Q: The target is a TetR-like C-terminal domain-containing protein from Bacillales: MEEVLEDLIRSYREPYLQKDILGISDLSSSSIKIFEHVFLYAKFYKITIHSNVLPGFQNKICQVLKNLVLQDLTTKSGLLKKINPEIFSSYIAYAIFGLIVEWVNGNFSYTPAYMSEQLIGILSYTTFIT

The starting antibody Fv, numbered sequentially along each chain, is: VH: QVQLQESGPGLVKPSETLSLTCTVSGFSGTFYLDHWVRQAPGKGLEWLGVIVKYLPNKYNTPFTSRLTISVDTSKNQFSLKLSSVTAADTAVYYCARIEPSANFHWGQGTLVTVSS VL: EIVLTQSPDFQSVTPKEKVTITCRASQSVDYGLHWYQQKPDQSPKLLIKHAYELLSGIPSRFSGSGSGTDFTLTINSLEAEDAATYYCQQHYNDKLTFGQGTKLEIK

Structure prediction before any mutation:
Amino acid sequence: MEEVLEDLIRSYREPYLQKDILGISDLSSSSIKIFEHVFLYAKFYKITIHSNVLPGFQNKICQVLKNLVLQDLTTKSGLLKKINPEIFSSYIAYAIFGLIVEWVNGNFSYTPAYMSEQLIGILSYTTFIT
Amino acid sequence: QVQLQESGPGLVKPSETLSLTCTVSGFSGTFYLDHWVRQAPGKGLEWLGVIVKYLPNKYNTPFTSRLTISVDTSKNQFSLKLSSVTAADTAVYYCARIEPSANFHWGQGTLVTVSS
Amino acid sequence: EIVLTQSPDFQSVTPKEKVTITCRASQSVDYGLHWYQQKPDQSPKLLIKHAYELLSGIPSRFSGSGSGTDFTLTINSLEAEDAATYYCQQHYNDKLTFGQGTKLEIK
């Protein structure tokens, strides 16, 4: 369990190793790495999502993802002028997790890159409408 | 009013472990970064490390083998342990809590002297 | 690793003069640069955040400018109470990095 969470954190942070800019291109890079991580640990994610073998792990994944985004927004304060950073971070965390659940239930029928493209497209579409 | 207060022994013998606790009162935020910083007499400010809930701690490189930062959320406290201290670890130790939008909250500082 | 270098290390200044302190970052920190004042036996006090945002209750004679790698703290018409050590500090990654400090004394 801890190995999977540590690799999730590493995957999120990998695109930020030399610069700490949270933009659409950086979010796309991080989301690609996150979906690659899920695929690397596919057996673990299938067990966790389909059964209650590891109670609270799903909540732990969401809390880790939320706090990764929120730490970035706290470090680079001012990126979101009218949006509460805690709410934004929660939205992103649950969006990623929901896509992971659907992807696992669909037996990984799409590539990690395609899953990332869909997430970013949805976020861009939502921002454009509102 | 947010207040941070450092507490612990002011005198520590060489080779022992320096242990400090930061108690936070008047804080109502749900997300924050907790830091330790020190300042040797007549010297500048030196960052020691940070703890964030659900994430691994991060320490300044010289301290990675000797430093542990921990949190007790139920008591609104976070703590520092620095092992194998020498006279070079004599400093004023500050705790800090950082909220989003660069809201920095600093403690008053506590002097710790490492001496035989 | 981000390194902050301040200039000058020390300056003796006559009251009512303009004082300029610079901070150079070894790599871009965008606007994630903050300025502190520390008087003897006191904790650091945040003056300016995000390079130019003056905190409430800080005198208007203090101002900040710059972005990326080069930053400036300016004290317009120095007061005796401004005798202190000034630090720049970055929070652009998950660390806090401080400059070495600039000590101002009143002549």

A: All structures and binding effects discussed here are computed rather than measured.

Q: What happens to affinity when VL N93->K is introduced?

A: Predicted affinity falls, so the start remains the working design. Neither version can be placed reliably on the target, which leaves no contacts to explain the drop.

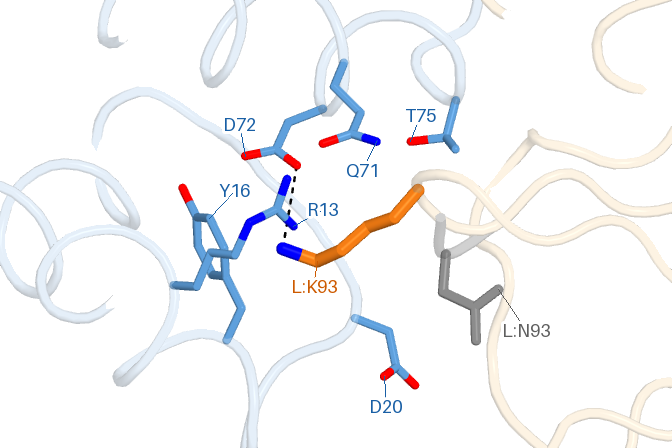
VL N93->K near target D20 and T75, with the old side chain gray, the new one orange and target residues blue. Each close-up shows one of several predicted models, with close polar atoms joined by dashes; the discussion ignores those that don't recur across predictions.

Q: Does VH V52->L raise, lower or preserve binding?

A: It raises predicted binding, and this candidate becomes the working design. The Fv now has a credible placement, with the CDR-H2 leucine just grazing target Q71 and T75. Its extra reach may help, though such light contact explains little.

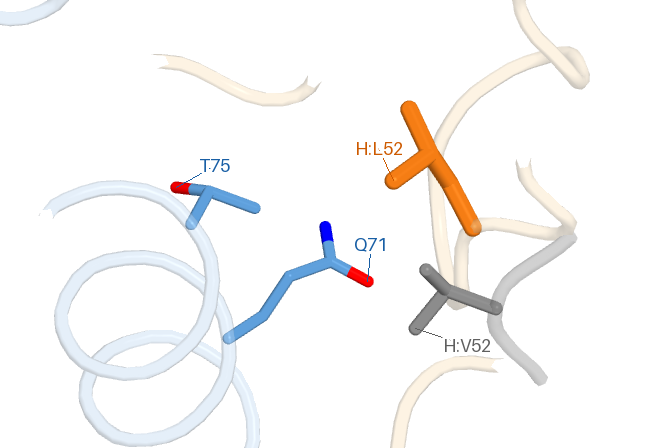
VH V52->L near target Q71 and T75, with the old binder laid onto the new pose.

Q: If VH L55->E were built, would it beat the working design?

A: Most likely, yes, by the prediction, and it is kept. The CDR-H2 leucine rests against target R13 and L17, whereas glutamate forms a salt bridge with R13 and a hydrogen bond to Q71. These apparently outweigh losing VH K58's salt bridge to target D20 and VL Y52's contact with target K81.

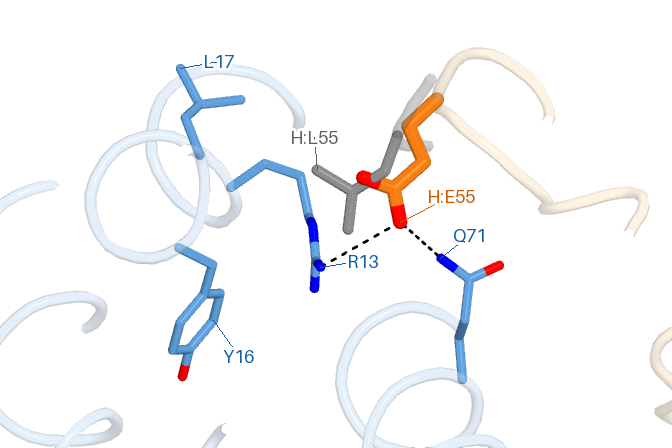
VH L55->E near target R13, L17 and Q71.

Q: Does VL Y92->L disrupt association with the target?

A: Yes, modelled association weakens, so tyrosine stays. Its CDR-L3 ring lies against target I21 and K76; leucine keeps K76 but trades I21 for L22. VL H50 also stops packing against target S77 and G78, suggesting that the ring helps seat this loop.

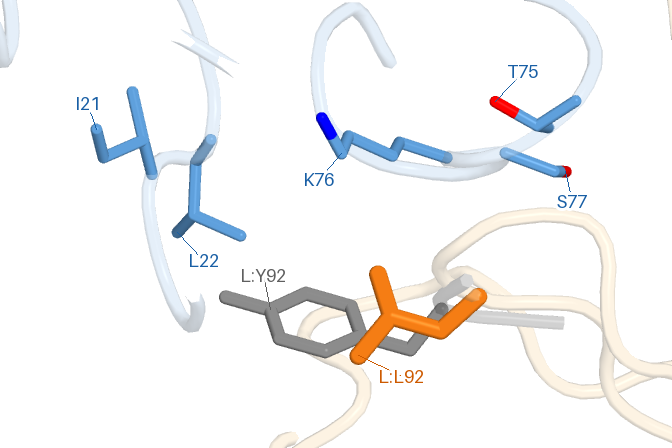
VL Y92->L near target I21, L22 and K76.

Q: How does VH K53->Q bind compared with the working design?

A: It is predicted to bind about equally and is not adopted. This CDR-H2 residue hydrogen-bonds to target Q71 through its backbone, which probably explains the tolerance. A bond from VH T30 to target E86 disappears without evident cost.

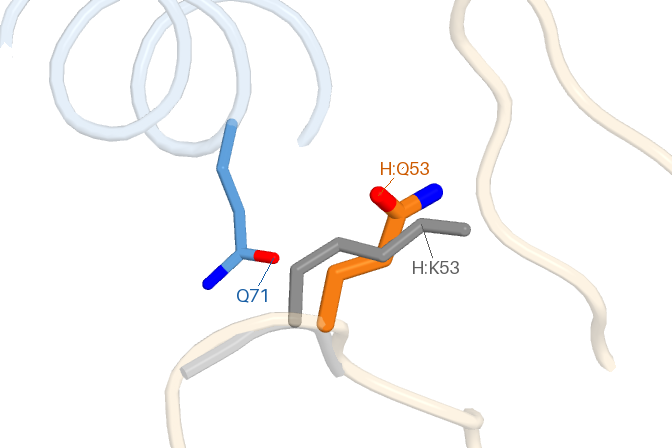
VH K53->Q beside target Q71.

Q: What does VH E99->R do to affinity?

A: Predicted affinity falls sharply, and the change is dropped. The CDR-H3 glutamate only brushes target T74, yet with arginine the Fv has no dependable placement. Charge or bulk may be responsible; that slight contact cannot account for it.

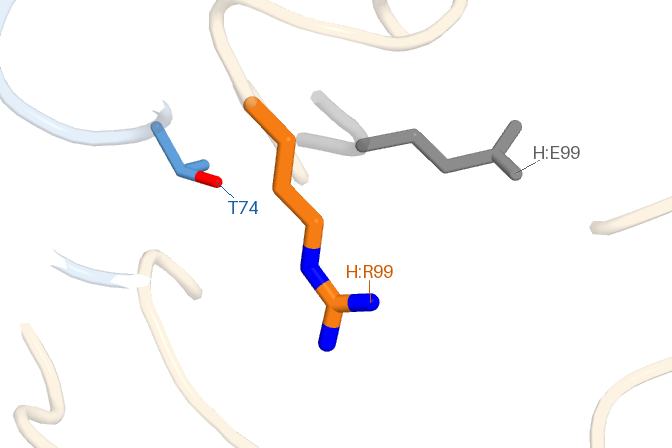
VH E99->R near target T74, with the candidate laid onto the earlier design's pose.

Q: Is binding raised, lowered or preserved by VL K95->R?

A: It is preserved in the prediction, and lysine stays. This CDR-L3 lysine just reaches target D20, while arginine makes no lasting contact, so the position seems peripheral.

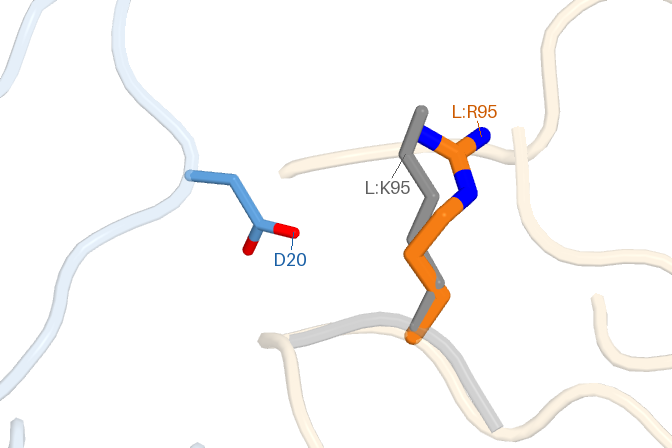
VL K95->R near target D20.

Q: Would a candidate with VH F31->W outdo the working design?

A: Probably not; it is expected to fall short, so phenylalanine remains. Both CDR-H1 rings sit against target N67, L70, Q71 and T74. Tryptophan adds a hydrogen bond to T74, and other contacts form with target T75 and S77. Those gains leave the decline unexplained, though the larger ring may fit this helix less comfortably.

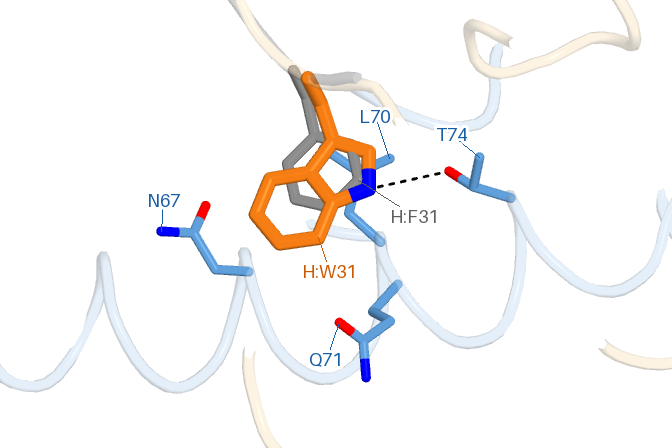
VH F31->W beside target N67, L70, Q71 and T74.

Q: Does VH Y54->W disrupt association?

A: Yes, computed association suffers, and tyrosine is retained. From CDR-H2 it packs against target I9, N67 and L68 and hydrogen-bonds to N67. Tryptophan keeps the packing and extends it to Q71 but loses the bond, which may matter more than added surface.

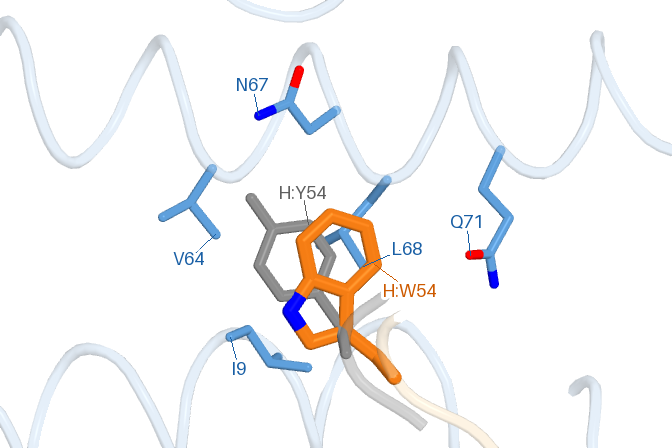
VH Y54->W among target I9, N67, L68 and Q71.

Q: How does VH E99->Q compare with the working design?

A: Predicted binding is about the same, so glutamate stays. Either side chain only skims target T74. Glutamine is similar in size but neutral, so the negative charge appears dispensable.

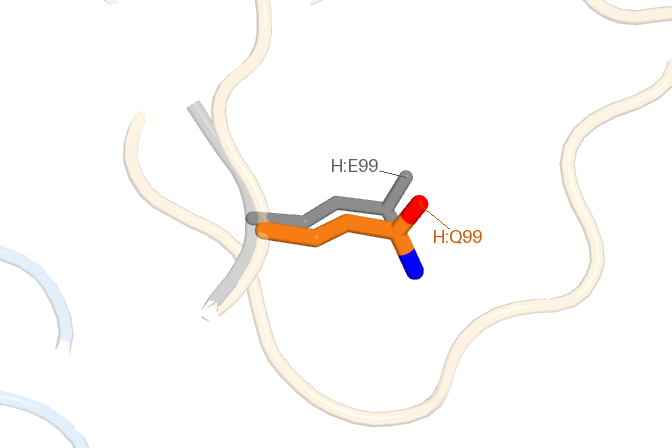
VH E99->Q, with no target residue close enough to be drawn.

Q: What happens to affinity with VL G32->A?

A: Modelled affinity falls, and glycine stays in CDR-L1. Alanine presses against target S77, which glycine hardly reaches. VL H91 gains hydrogen bonds, but VL H50 and Y92 lose packing along target K76 to G78. The added methyl may nudge that loop out of its seat.

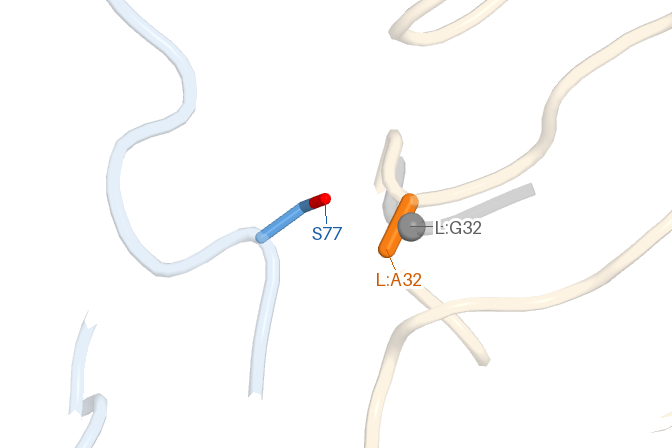
VL G32->A beside target S77.

Q: Does VH L33->Q raise, lower or preserve binding?

A: It lowers predicted binding and is set aside. The CDR-H1 leucine contacts target Q71 and T74. Glutamine gives up Q71 and hydrogen-bonds to target T75, as does VL D94. The new bonds may not repay the cost of stripping water from an amide.

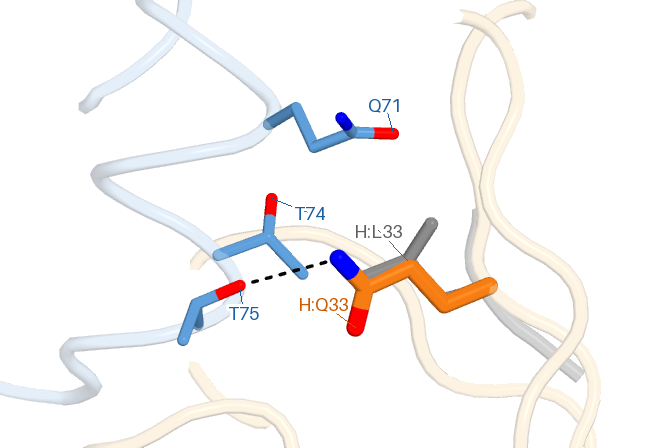
VH L33->Q near target Q71, T74 and T75.

Q: If VL H91->N/Y92->K were built, would it beat the working design?

A: Probably not; predicted binding is weaker, and neither CDR-L3 change is kept. Asparagine preserves histidine's hydrogen bond to the target T74 backbone and bonds to S77, but loses packing against T75 and S77 and the backbone pairing with S77. Lysine merely grazes target T75 and K76, where tyrosine rests on I21 and K76. Losing the rings plausibly loosens the fit, though the blame cannot be divided.

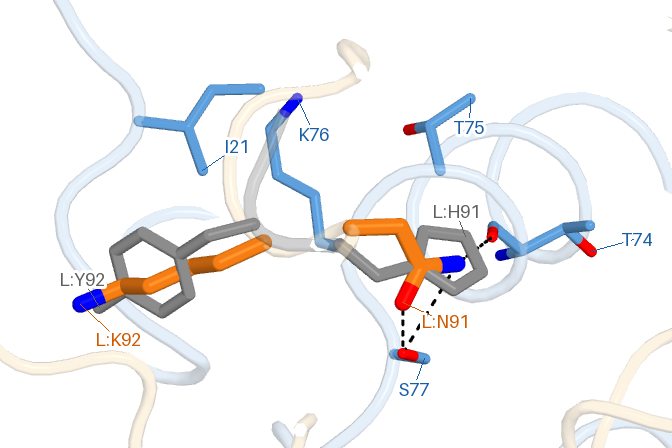
VL H91->N/Y92->K near target I21 and T74 to S77.

Q: Does VH L52->F/I98->V disrupt association?

A: No, predicted association is promoted, and both changes join the working design. Phenylalanine lies against target Q71 as leucine does, and in CDR-H3 valine, like isoleucine, scarcely meets target T74. VH Y54 gains a backbone hydrogen bond to target Q71, while VH L33 loses contact with Q71 and VL D94 with target T75. CDR-H2 may settle better, but neither change can be credited alone.

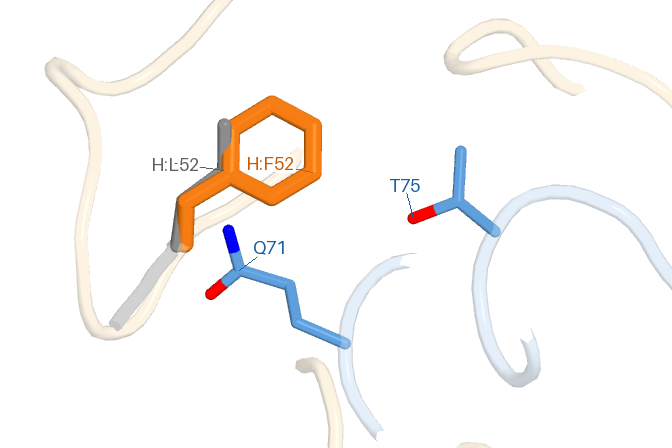
VH L52->F near target Q71 and T75.

Q: How does VH E99->K bind relative to the working design?

A: It is expected to bind more weakly and is discarded. Lysine, like glutamate, only brushes target T74, and VH L33 and V98 actually gain packing, so contacts offer no explanation. Taken with arginine and glutamine, this suggests that long, positive side chains are unwelcome here.

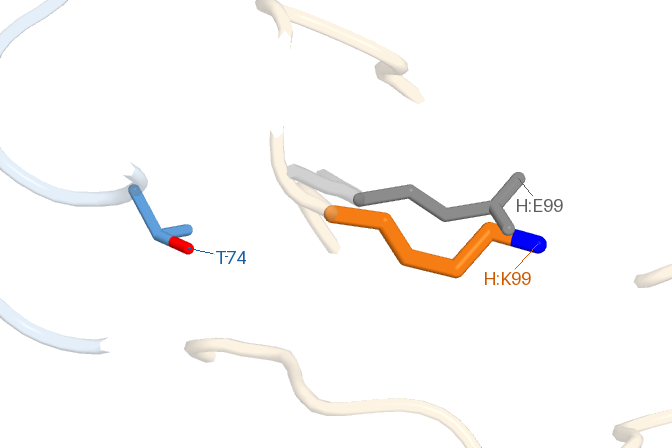
VH E99->K near target T74.

Q: What happens to affinity when VL D94->T is introduced?

A: Predicted affinity rises, and the change is carried forward. The CDR-L3 aspartate puts a negative charge close to target D20. Threonine hydrogen-bonds to D20 through both backbone and side chain, probably turning repulsion into attraction.

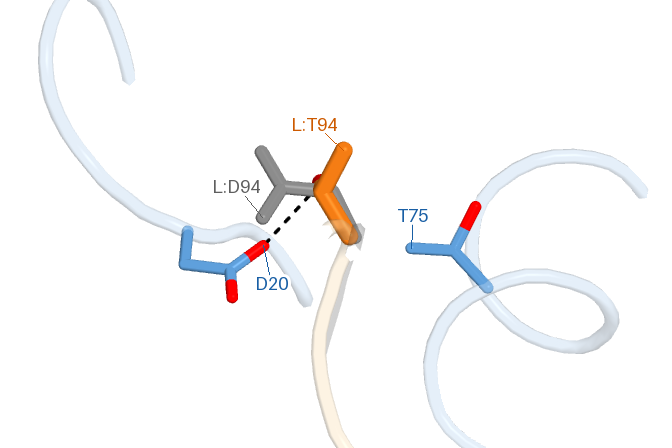
VL D94->T near target D20 and T75.

Q: Does VH S101->R raise, lower or preserve binding?

A: It lowers computed binding, so serine stays. The CDR-H3 serine has no persistent target contact, while arginine reaches target P85. Contacts form elsewhere with target R13 and E86, but VH E55 loses its salt bridge to R13 and VL T94 its backbone bond to target D20. Those losses seem to dominate.

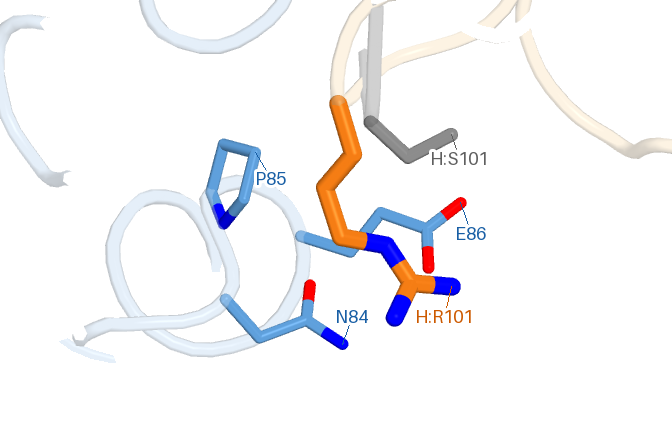
VH S101->R near target N84, P85 and E86.

Q: Which candidate ranks highest overall?

A: The one carrying VH V52->F/L55->E/I98->V and VL D94->T, which is predicted to bind far better than the start, with a confidently modelled interface. Its sequence is: VH: QVQLQESGPGLVKPSETLSLTCTVSGFSGTFYLDHWVRQAPGKGLEWLGVIFKYEPNKYNTPFTSRLTISVDTSKNQFSLKLSSVTAADTAVYYCARVEPSANFHWGQGTLVTVSS VL: EIVLTQSPDFQSVTPKEKVTITCRASQSVDYGLHWYQQKPDQSPKLLIKHAYELLSGIPSRFSGSGSGTDFTLTINSLEAEDAATYYCQQHYNTKLTFGQGTKLEIK

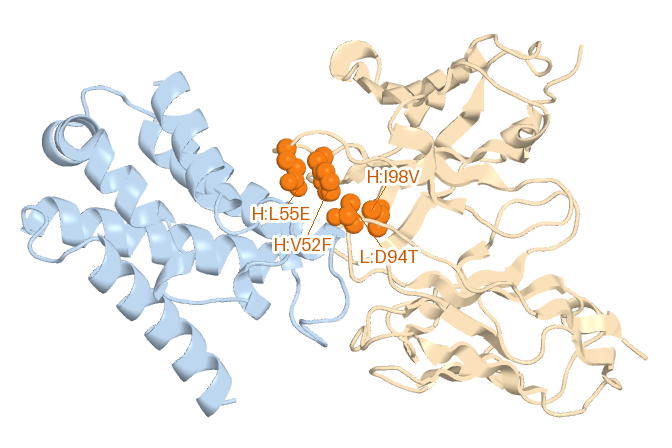
The whole final complex, with the target pale blue, the binder pale orange and side chains that differ from the start as orange spheres.

Q: What does this target want from a binder?

A: Along the target helix from N67 to T74, the predictions favor aromatic and nonpolar packing: VH F31, L33 and Y54, whose hydrogen bond to N67 seems valuable, plus VH F52, assessed only together with V98. They favor an acid at VH 55 facing target R13 and a neutral hydrogen-bond donor at VL 94, beside VL N93, facing target D20. The target loop from K76 to L79 is held by the rings of VL Y31, H50, H91 and Y92, with glycine preferred at VL 32.

They disfavor tryptophan at VH 31 or 54, glutamine at VH 33, leucine at VL 92, an acid at VL 94, and positive side chains at VH 99, VH 101 or VL 93. Added contacts alone are a poor guide, since several candidates gain them and still lose predicted affinity.